# Nanobody design against NADPH-dependent 7-cyano-7-deazaguanine reductase

The target is NADPH-dependent 7-cyano-7-deazaguanine reductase from Actinomycetes, or possibly one domain of it.

Target sequence: MDAGGLETFPAPAGIGVVRFRTAELTAFCPVTAQPDLYAMDFGYLPDDRCLESKSFKLYLHSFRDRGIFCETLAVTLLQDLVAVLRPRAATVRLEQQVRGGLVLHAQADHEGGVR

Starting nanobody, numbered sequentially along the chain: QVQLQESGGGLVAAGGSLRLSCAASGNTFGIKIMGWYRQAPGKERELVASISSDGSTNYADSVKGRFTISRDNAKNTVYLAMASLKPEDTAVYYCAASEFWFPALGKMLEGIVDYWGQGTQVTVSS

The two are predicted to dock like this:
Amino acid sequence: MDAGGLETFPAPAGIGVVRFRTAELTAFCPVTAQPDLYAMDFGYLPDDRCLESKSFKLYLHSFRDRGIFCETLAVTLLQDLVAVLRPRAATVRLEQQVRGGLVLHAQADHEGGVR
Amino acid sequence: QVQLQESGGGLVAAGGSLRLSCAASGNTFGIKIMGWYRQAPGKERELVASISSDGSTNYADSVKGRFTISRDNAKNTVYLAMASLKPEDTAVYYCAASEFWFPALGKMLEGIVDYWGQGTQVTVSS
């Protein structure tokens, strides 16, 4: 699935920050072809649109068959979400569970300028 | 797993001063912003002050010029120095911390708070 499946709805008056968290994001390591498991934390300040949660779950599920580095995945998620939401600000943070006690965090940030 | 421990609350006369402390323990590596909220009886909880990991601060208009937030990185402790206290400052003060913050937020929003302290009572008598 691609970003074209992401759905939005009008942001309610009075909404501040919106935040999605999941531990169910999976992709493949491009080097080893083994599954990479992620915790994801996505937050944004809406302008006029909010993200519809069912379409977001399906979009995230679509990465399970994709070979991608953690850092690239964080940027890809952010870019796709920003394109659909056009938020005032947004951030994606990933935590990859890795073997040998190493924990990888990657964070991508967007700040809306001229709309 | 971060634990926040508050101290320094109490009873003080109007015009007096107090200093609140919040010590963070556990896995504090990821904390991006810490701050203080307060809740007076019958009112919504409100942000009083916040300080981000880069040292940027934010204050509620009602406390500007009277309260100062600061941090001691070596002790993982955030302080709220409160001066010129007024009866309307009476509230339970809660330490808050988040691993989730970005500069465009400008301040700590309650919806992003990951960790809360137990609260400490501040009472300002006339």

All structures and shifts in binding described here come from computation, not from experiment.

## Phe102→Trp

With Phe102→Trp in the nanobody's CDR3, the modelled interface improves. The starting design cannot be placed on the target with confidence, so there are no earlier contacts to compare. Trp102 lies against the target's Val17 and the strand residues Gly43, Tyr44, Leu45, Ala89, Ala90 and Thr91, and it hydrogen-bonds to Thr91. Glycine and alanine leave room on a sheet's surface, which the indole plausibly fills. This mutant becomes the reference.

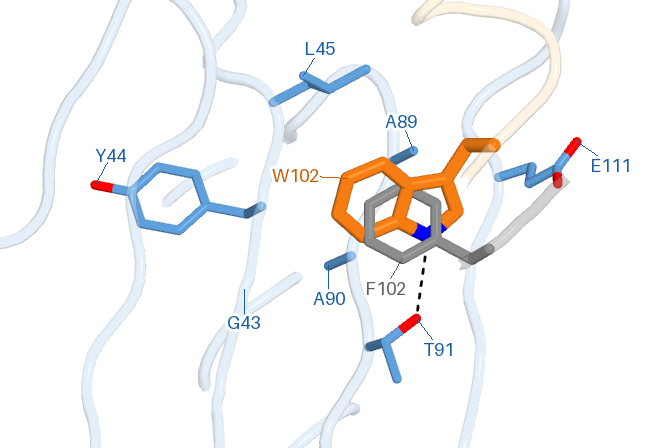
Phe102→Trp, with the old side chain gray, the new one orange, and target residues in blue, including Gly43, Tyr44, Leu45, Ala89 and Thr91. Each close-up shows one of several predicted models, with close polar atoms joined by dashes; a bond that most other predictions lack is treated as absent in the text.

## Phe100→Ser

Phe100→Ser, also in CDR3, is expected to hurt. In the reference, the ring rests on the target's Arg19, Asp41, Gly43, Thr91 and Arg93, whereas the mutant has no reliable docked position. Serine is probably too small to cover Gly43 and the flanking arginine side chains. Phe100 stays.

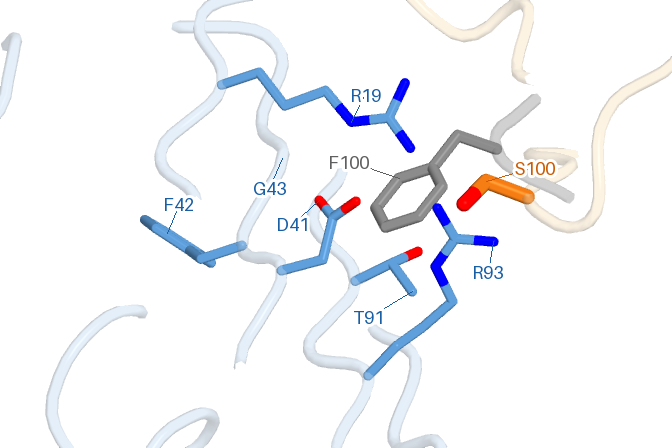
Phe100→Ser beside target residues Arg19, Asp41, Phe42, Gly43, Thr91 and Arg93.

## Ile112→Tyr

The CDR3 mutant Ile112→Tyr comes out behind in the prediction. Ile112 packs against Val17, in a target loop, while its backbone hydrogen-bonds to the target's Arg19. With tyrosine, the model no longer settles on a binding mode. A long, rigid ring may fit poorly where a branched aliphatic group sat, and the change is dropped.

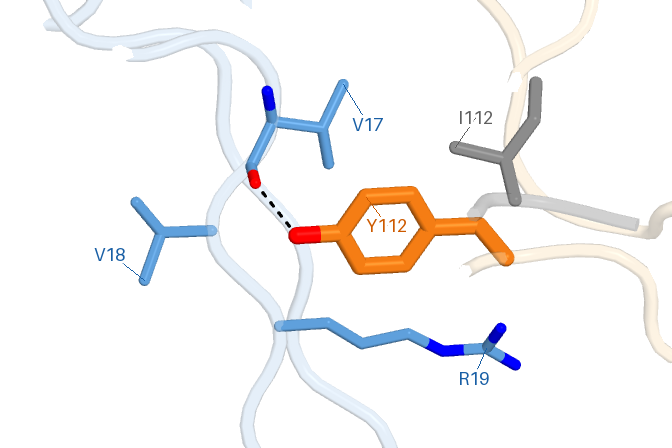
Ile112→Tyr beside target residues Val17, Val18 and Arg19.

## Phe100→Val, Leu105→Ile and Gly111→Leu

Together, the CDR3 changes Phe100→Val, Leu105→Ile and Gly111→Leu score far below the reference. Beforehand, Phe100 covers the patch around the target's Gly43, Leu105 meets its Val17 and Leu45, and Gly111 only grazes its Arg19. Afterwards, the placement is uncertain. Losing the ring is a reasonable suspect, given the serine result, but the three effects cannot be separated. None is kept.

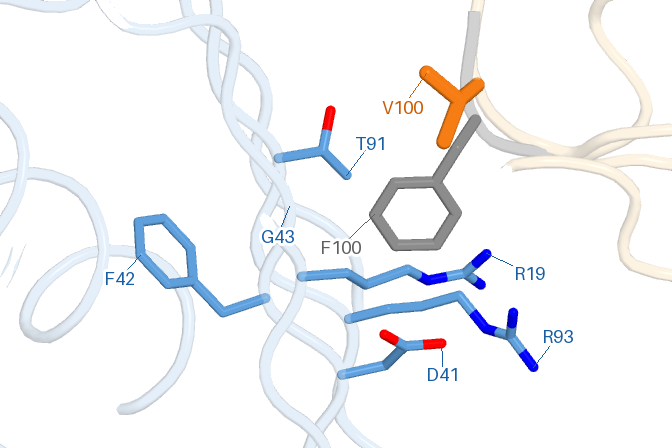
Phe100→Val, overlaid on the reference pose, with target residues including Arg19, Gly43, Thr91 and Arg93.

## Trp102→Met

Trp102→Met is expected to help. Methionine keeps the packing on the target's Gly43, Tyr44, Ala89, Ala90 and Thr91, but gives up Val17, Leu45 and the hydrogen bond to Thr91. Nearby, the binder's Phe100 trades Asp41 for Val17, Ile112 leaves Val17, and the backbone of Ala104 loses a hydrogen bond to the target's Arg88.

These mostly lost contacts do not explain the gain. A flexible nonpolar chain may simply follow this surface better than either ring does. Met102 is carried forward.

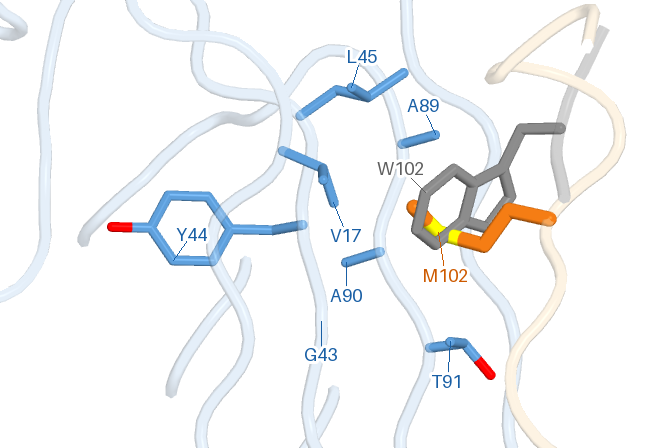
Trp102→Met among target residues Val17, Gly43, Tyr44, Leu45, Ala89, Ala90 and Thr91.

## Lys32→Gln

In CDR1, Lys32→Gln makes the nanobody more likely to bind, by the model. Lysine brushes the target's Gln107, and glutamine brushes both Gln107 and Arg93. Elsewhere, the binder's Leu109 comes away from Val17. The contacts at position 32 are faint, so the benefit may be electrostatic: a positive charge near Arg93 gives way to a neutral amide. Gln32 joins the reference.

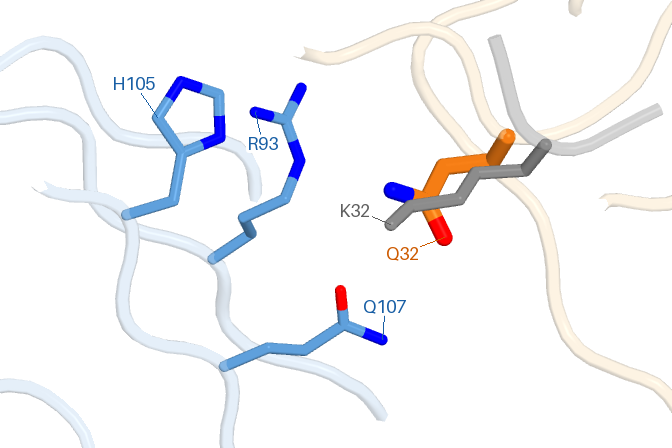
Lys32→Gln near target residues Arg93, His105 and Gln107.

## Gln32→Thr, Phe100→Glu and Ala104→Tyr

When Gln32→Thr is combined with Phe100→Glu and Ala104→Tyr, the modelled interface deteriorates sharply. In the reference, Gln32 sits at the edge of the target's Arg93 and Gln107, Phe100 packs on Val17, Arg19, Gly43 and Thr91, and Ala104 in CDR3 lightly touches Leu45 and Ala89. The mutant yields no dependable complex.

Glutamate might seem a natural partner for the nearby arginines, but it lacks the ring's broad nonpolar face. Tyrosine could also crowd position 104, so the loss cannot be assigned to one change. All three are discarded.

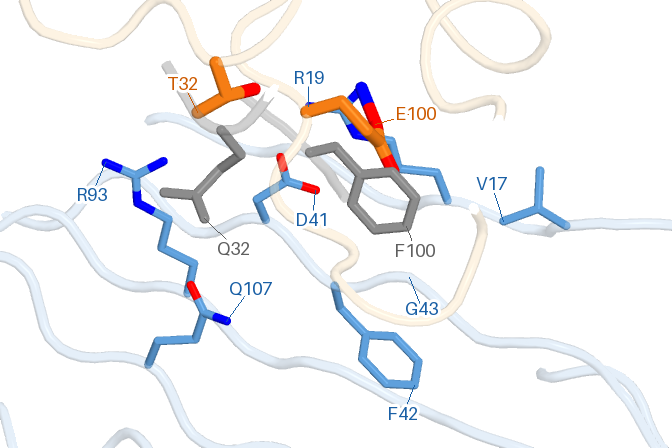
Phe100→Glu and Gln32→Thr, with target residues including Val17, Arg19, Gly43, Arg93 and Gln107.

## Ser98→His

Ser98→His, near the start of CDR3, comes out far behind in the prediction. Serine makes only glancing contact with the target's Arg19, yet with histidine there is no convincing pose. So light a contact hardly accounts for the result. The imidazole may crowd Arg19 or disturb the base of the binder's loop. Ser98 is retained.

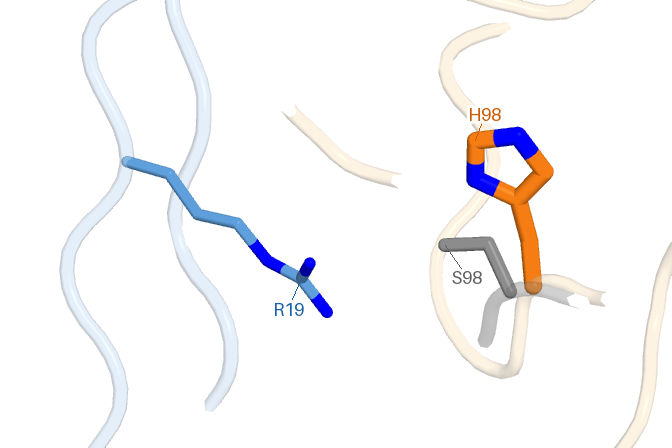
Ser98→His next to the target's Arg19.

## Gly30→Ser

The CDR1 mutant Gly30→Ser scores about level with the reference. Glycine skims the target's Arg93 and His105, and serine adds an equally light touch on Glu95. A salt bridge also appears between the binder's Glu99 and the target's Arg21, without a clear net benefit. This peripheral position seems to accept either small residue, and Gly30 remains.

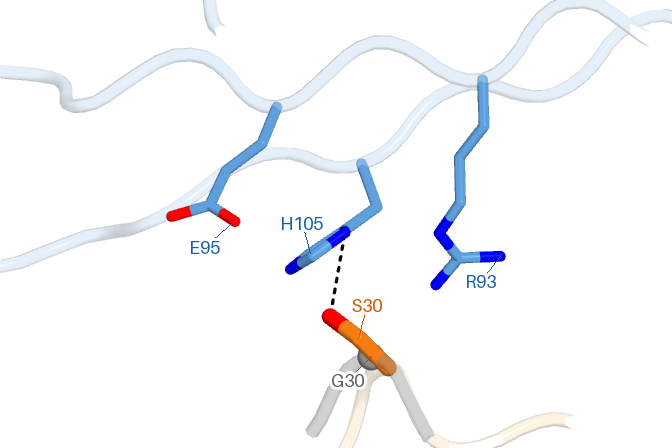
Gly30→Ser near target residues Arg93, Glu95 and His105.

## Phe29→Met

Phe29→Met, next door in CDR1, leaves predicted binding essentially unchanged. Both side chains lean on the target's His105, which suggests that this contact needs nonpolar bulk but not necessarily a ring. The reference keeps Phe29.

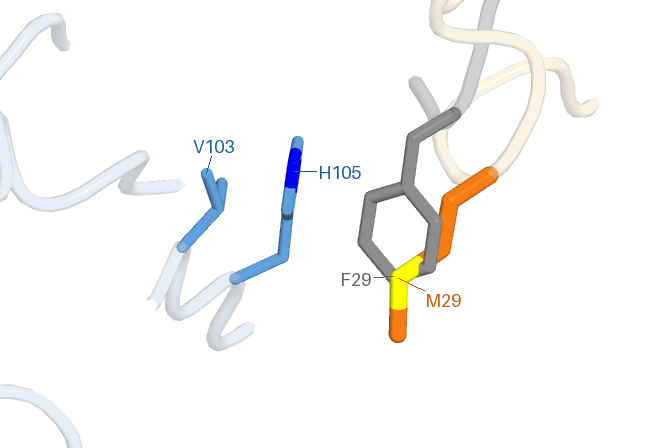
Phe29→Met beside target residues Val103 and His105.

## Leu105→Phe

With Leu105→Phe, the nanobody is less likely to bind, by the model. Leucine spans the target's Val17 and Leu45. Phenylalanine keeps Leu45 but swaps Val17 for Ala89 and Thr91, and the binder shifts on the target.

The binder's Met102 loses Tyr44 and Ala89 and picks up Asp109, Phe100 exchanges Val17 for Phe42, and the backbone of Trp101 gains a hydrogen bond to the target's Gln107. The ring appears to intrude on the patch that Met102 occupies, at a cost the new contacts do not repay. Leu105 stays.

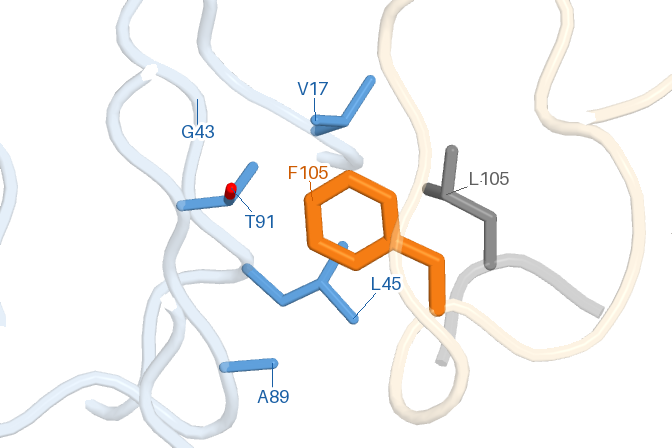
Leu105→Phe among target residues Val17, Gly43, Leu45, Ala89 and Thr91.

## Glu99→Asp, Gly111→Glu and Ile112→Leu

The CDR3 combination of Glu99→Asp, Gly111→Glu and Ile112→Leu scores above the reference. Glu99 had a salt bridge to the target's Arg93, while the shorter aspartate only just reaches Arg21 and Arg93. The binder's new Glu111 packs on Val17, where glycine had no consistent contact. Leu112 preserves the backbone hydrogen bond to Arg19 and adds packing on Val17 and Arg19.

Around them, Gln32 and Phe100 settle onto the target's Arg93, Phe100 gains Phe42, and both Phe100 and Leu105 release Val17. Better packing may outweigh the lost salt bridge, though no single change can take the credit. All three are carried forward.

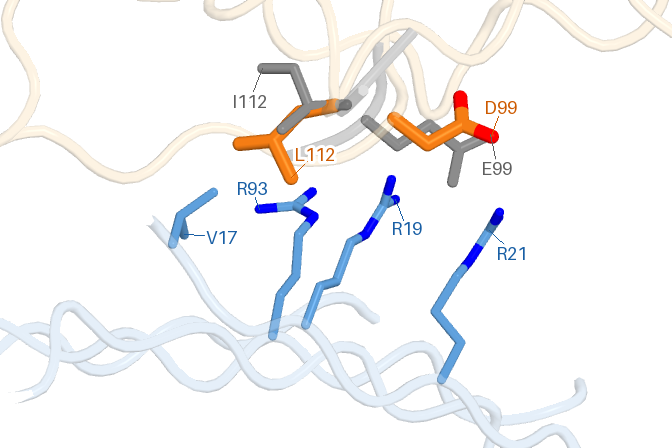
Ile112→Leu and Glu99→Asp with target residues Val17, Arg19, Arg21 and Arg93.

## Pro103→Phe

Pro103→Phe in CDR3 is expected to hurt. Either residue packs against the target's Asp109, but in the mutant Phe100 loses Arg93, and the backbone hydrogen bond from Trp101 to the target's Gln107, present in the current reference, disappears. Proline restricts the backbone and probably holds these neighbours in position. It is kept.

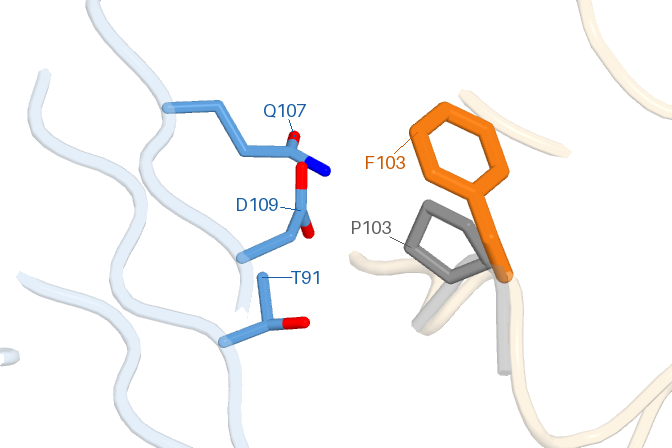
Pro103→Phe near target residues Thr91, Gln107 and Asp109.

## Trp101→Phe

The CDR3 mutant Trp101→Phe comes out ahead in the prediction. Both residues engage the target only through a backbone hydrogen bond to Gln107, so the contacts offer no explanation. The smaller ring may sit more comfortably within the nanobody's own loop. Phe101 enters the reference.

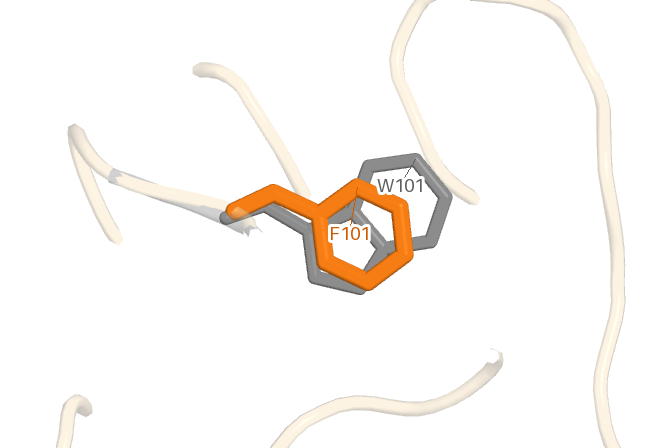
Trp101→Phe, with no target residue close enough to be drawn.

## Leu112→Thr

With Leu112→Thr, the modelled interface deteriorates markedly. Threonine keeps the backbone hydrogen bond to the target's Arg19 but loses leucine's packing on Val17 and Arg19. Further along the binder's loop, Phe100 loses Arg93 and Phe101 loses its hydrogen bond to Gln107. Considered alongside the tyrosine mutant, this suggests that a medium-sized aliphatic side chain here steadies much of CDR3. Leu112 stays.

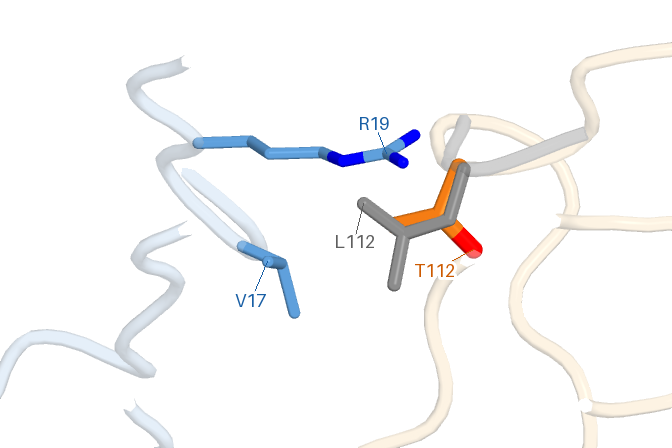
Leu112→Thr beside target residues Val17 and Arg19.

## The resulting design and the target's preferences

The best design is the reference reached with Trp101→Phe. It carries Lys32→Gln, Glu99→Asp, Trp101→Phe, Phe102→Met, Gly111→Glu and Ile112→Leu. It scores far above the starting nanobody, and its interface is predicted with confidence.

Final sequence: QVQLQESGGGLVAAGGSLRLSCAASGNTFGIQIMGWYRQAPGKERELVASISSDGSTNYADSVKGRFTISRDNAKNTVYLAMASLKPEDTAVYYCAASDFFMPALGKMLEELVDYWGQGTQVTVSS

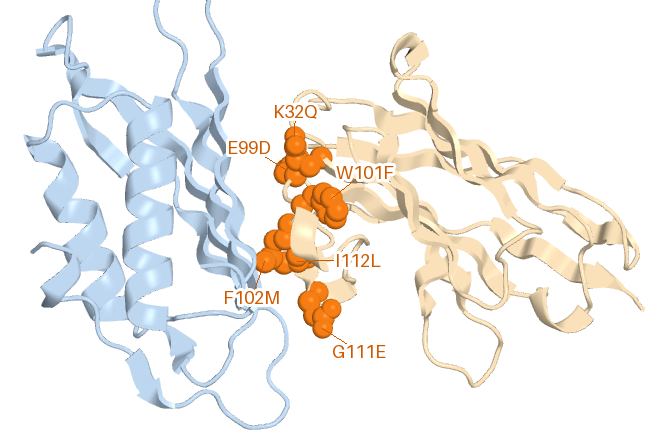
The final complex, with the target pale blue, the nanobody pale orange, and side chains that differ from the start as orange spheres.

The predictions favor a binder that lays nonpolar CDR3 side chains across the target's strands. They call for phenylalanine at 100, over the target's Gly43 and between Arg19 and Arg93, and flexible methionine at 102, against Tyr44 and Ala89 to Thr91. Leucine suits position 105, on the target's Leu45, and position 112, on Val17 and Arg19. The binder's Leu109 also meets Val17 in the final model, and Pro103 appears to maintain the loop's shape. Phenylalanine is preferred to tryptophan at 101.

Polar contacts surround this packing. Backbone hydrogen bonds join binder positions 101 and 112 to the target's Gln107 and Arg19, respectively. Neutral Gln32 hydrogen-bonds to Arg93, and the binder's Asp114, never varied, forms salt bridges with Arg19 and Arg21. CDR1 positions 29 and 30 tolerate the conservative changes tried.

The predictions argue against giving up the ring at 100, placing lysine at 32 or a small polar residue at 112, and introducing bulky rings at 98, 103, 105 or 112.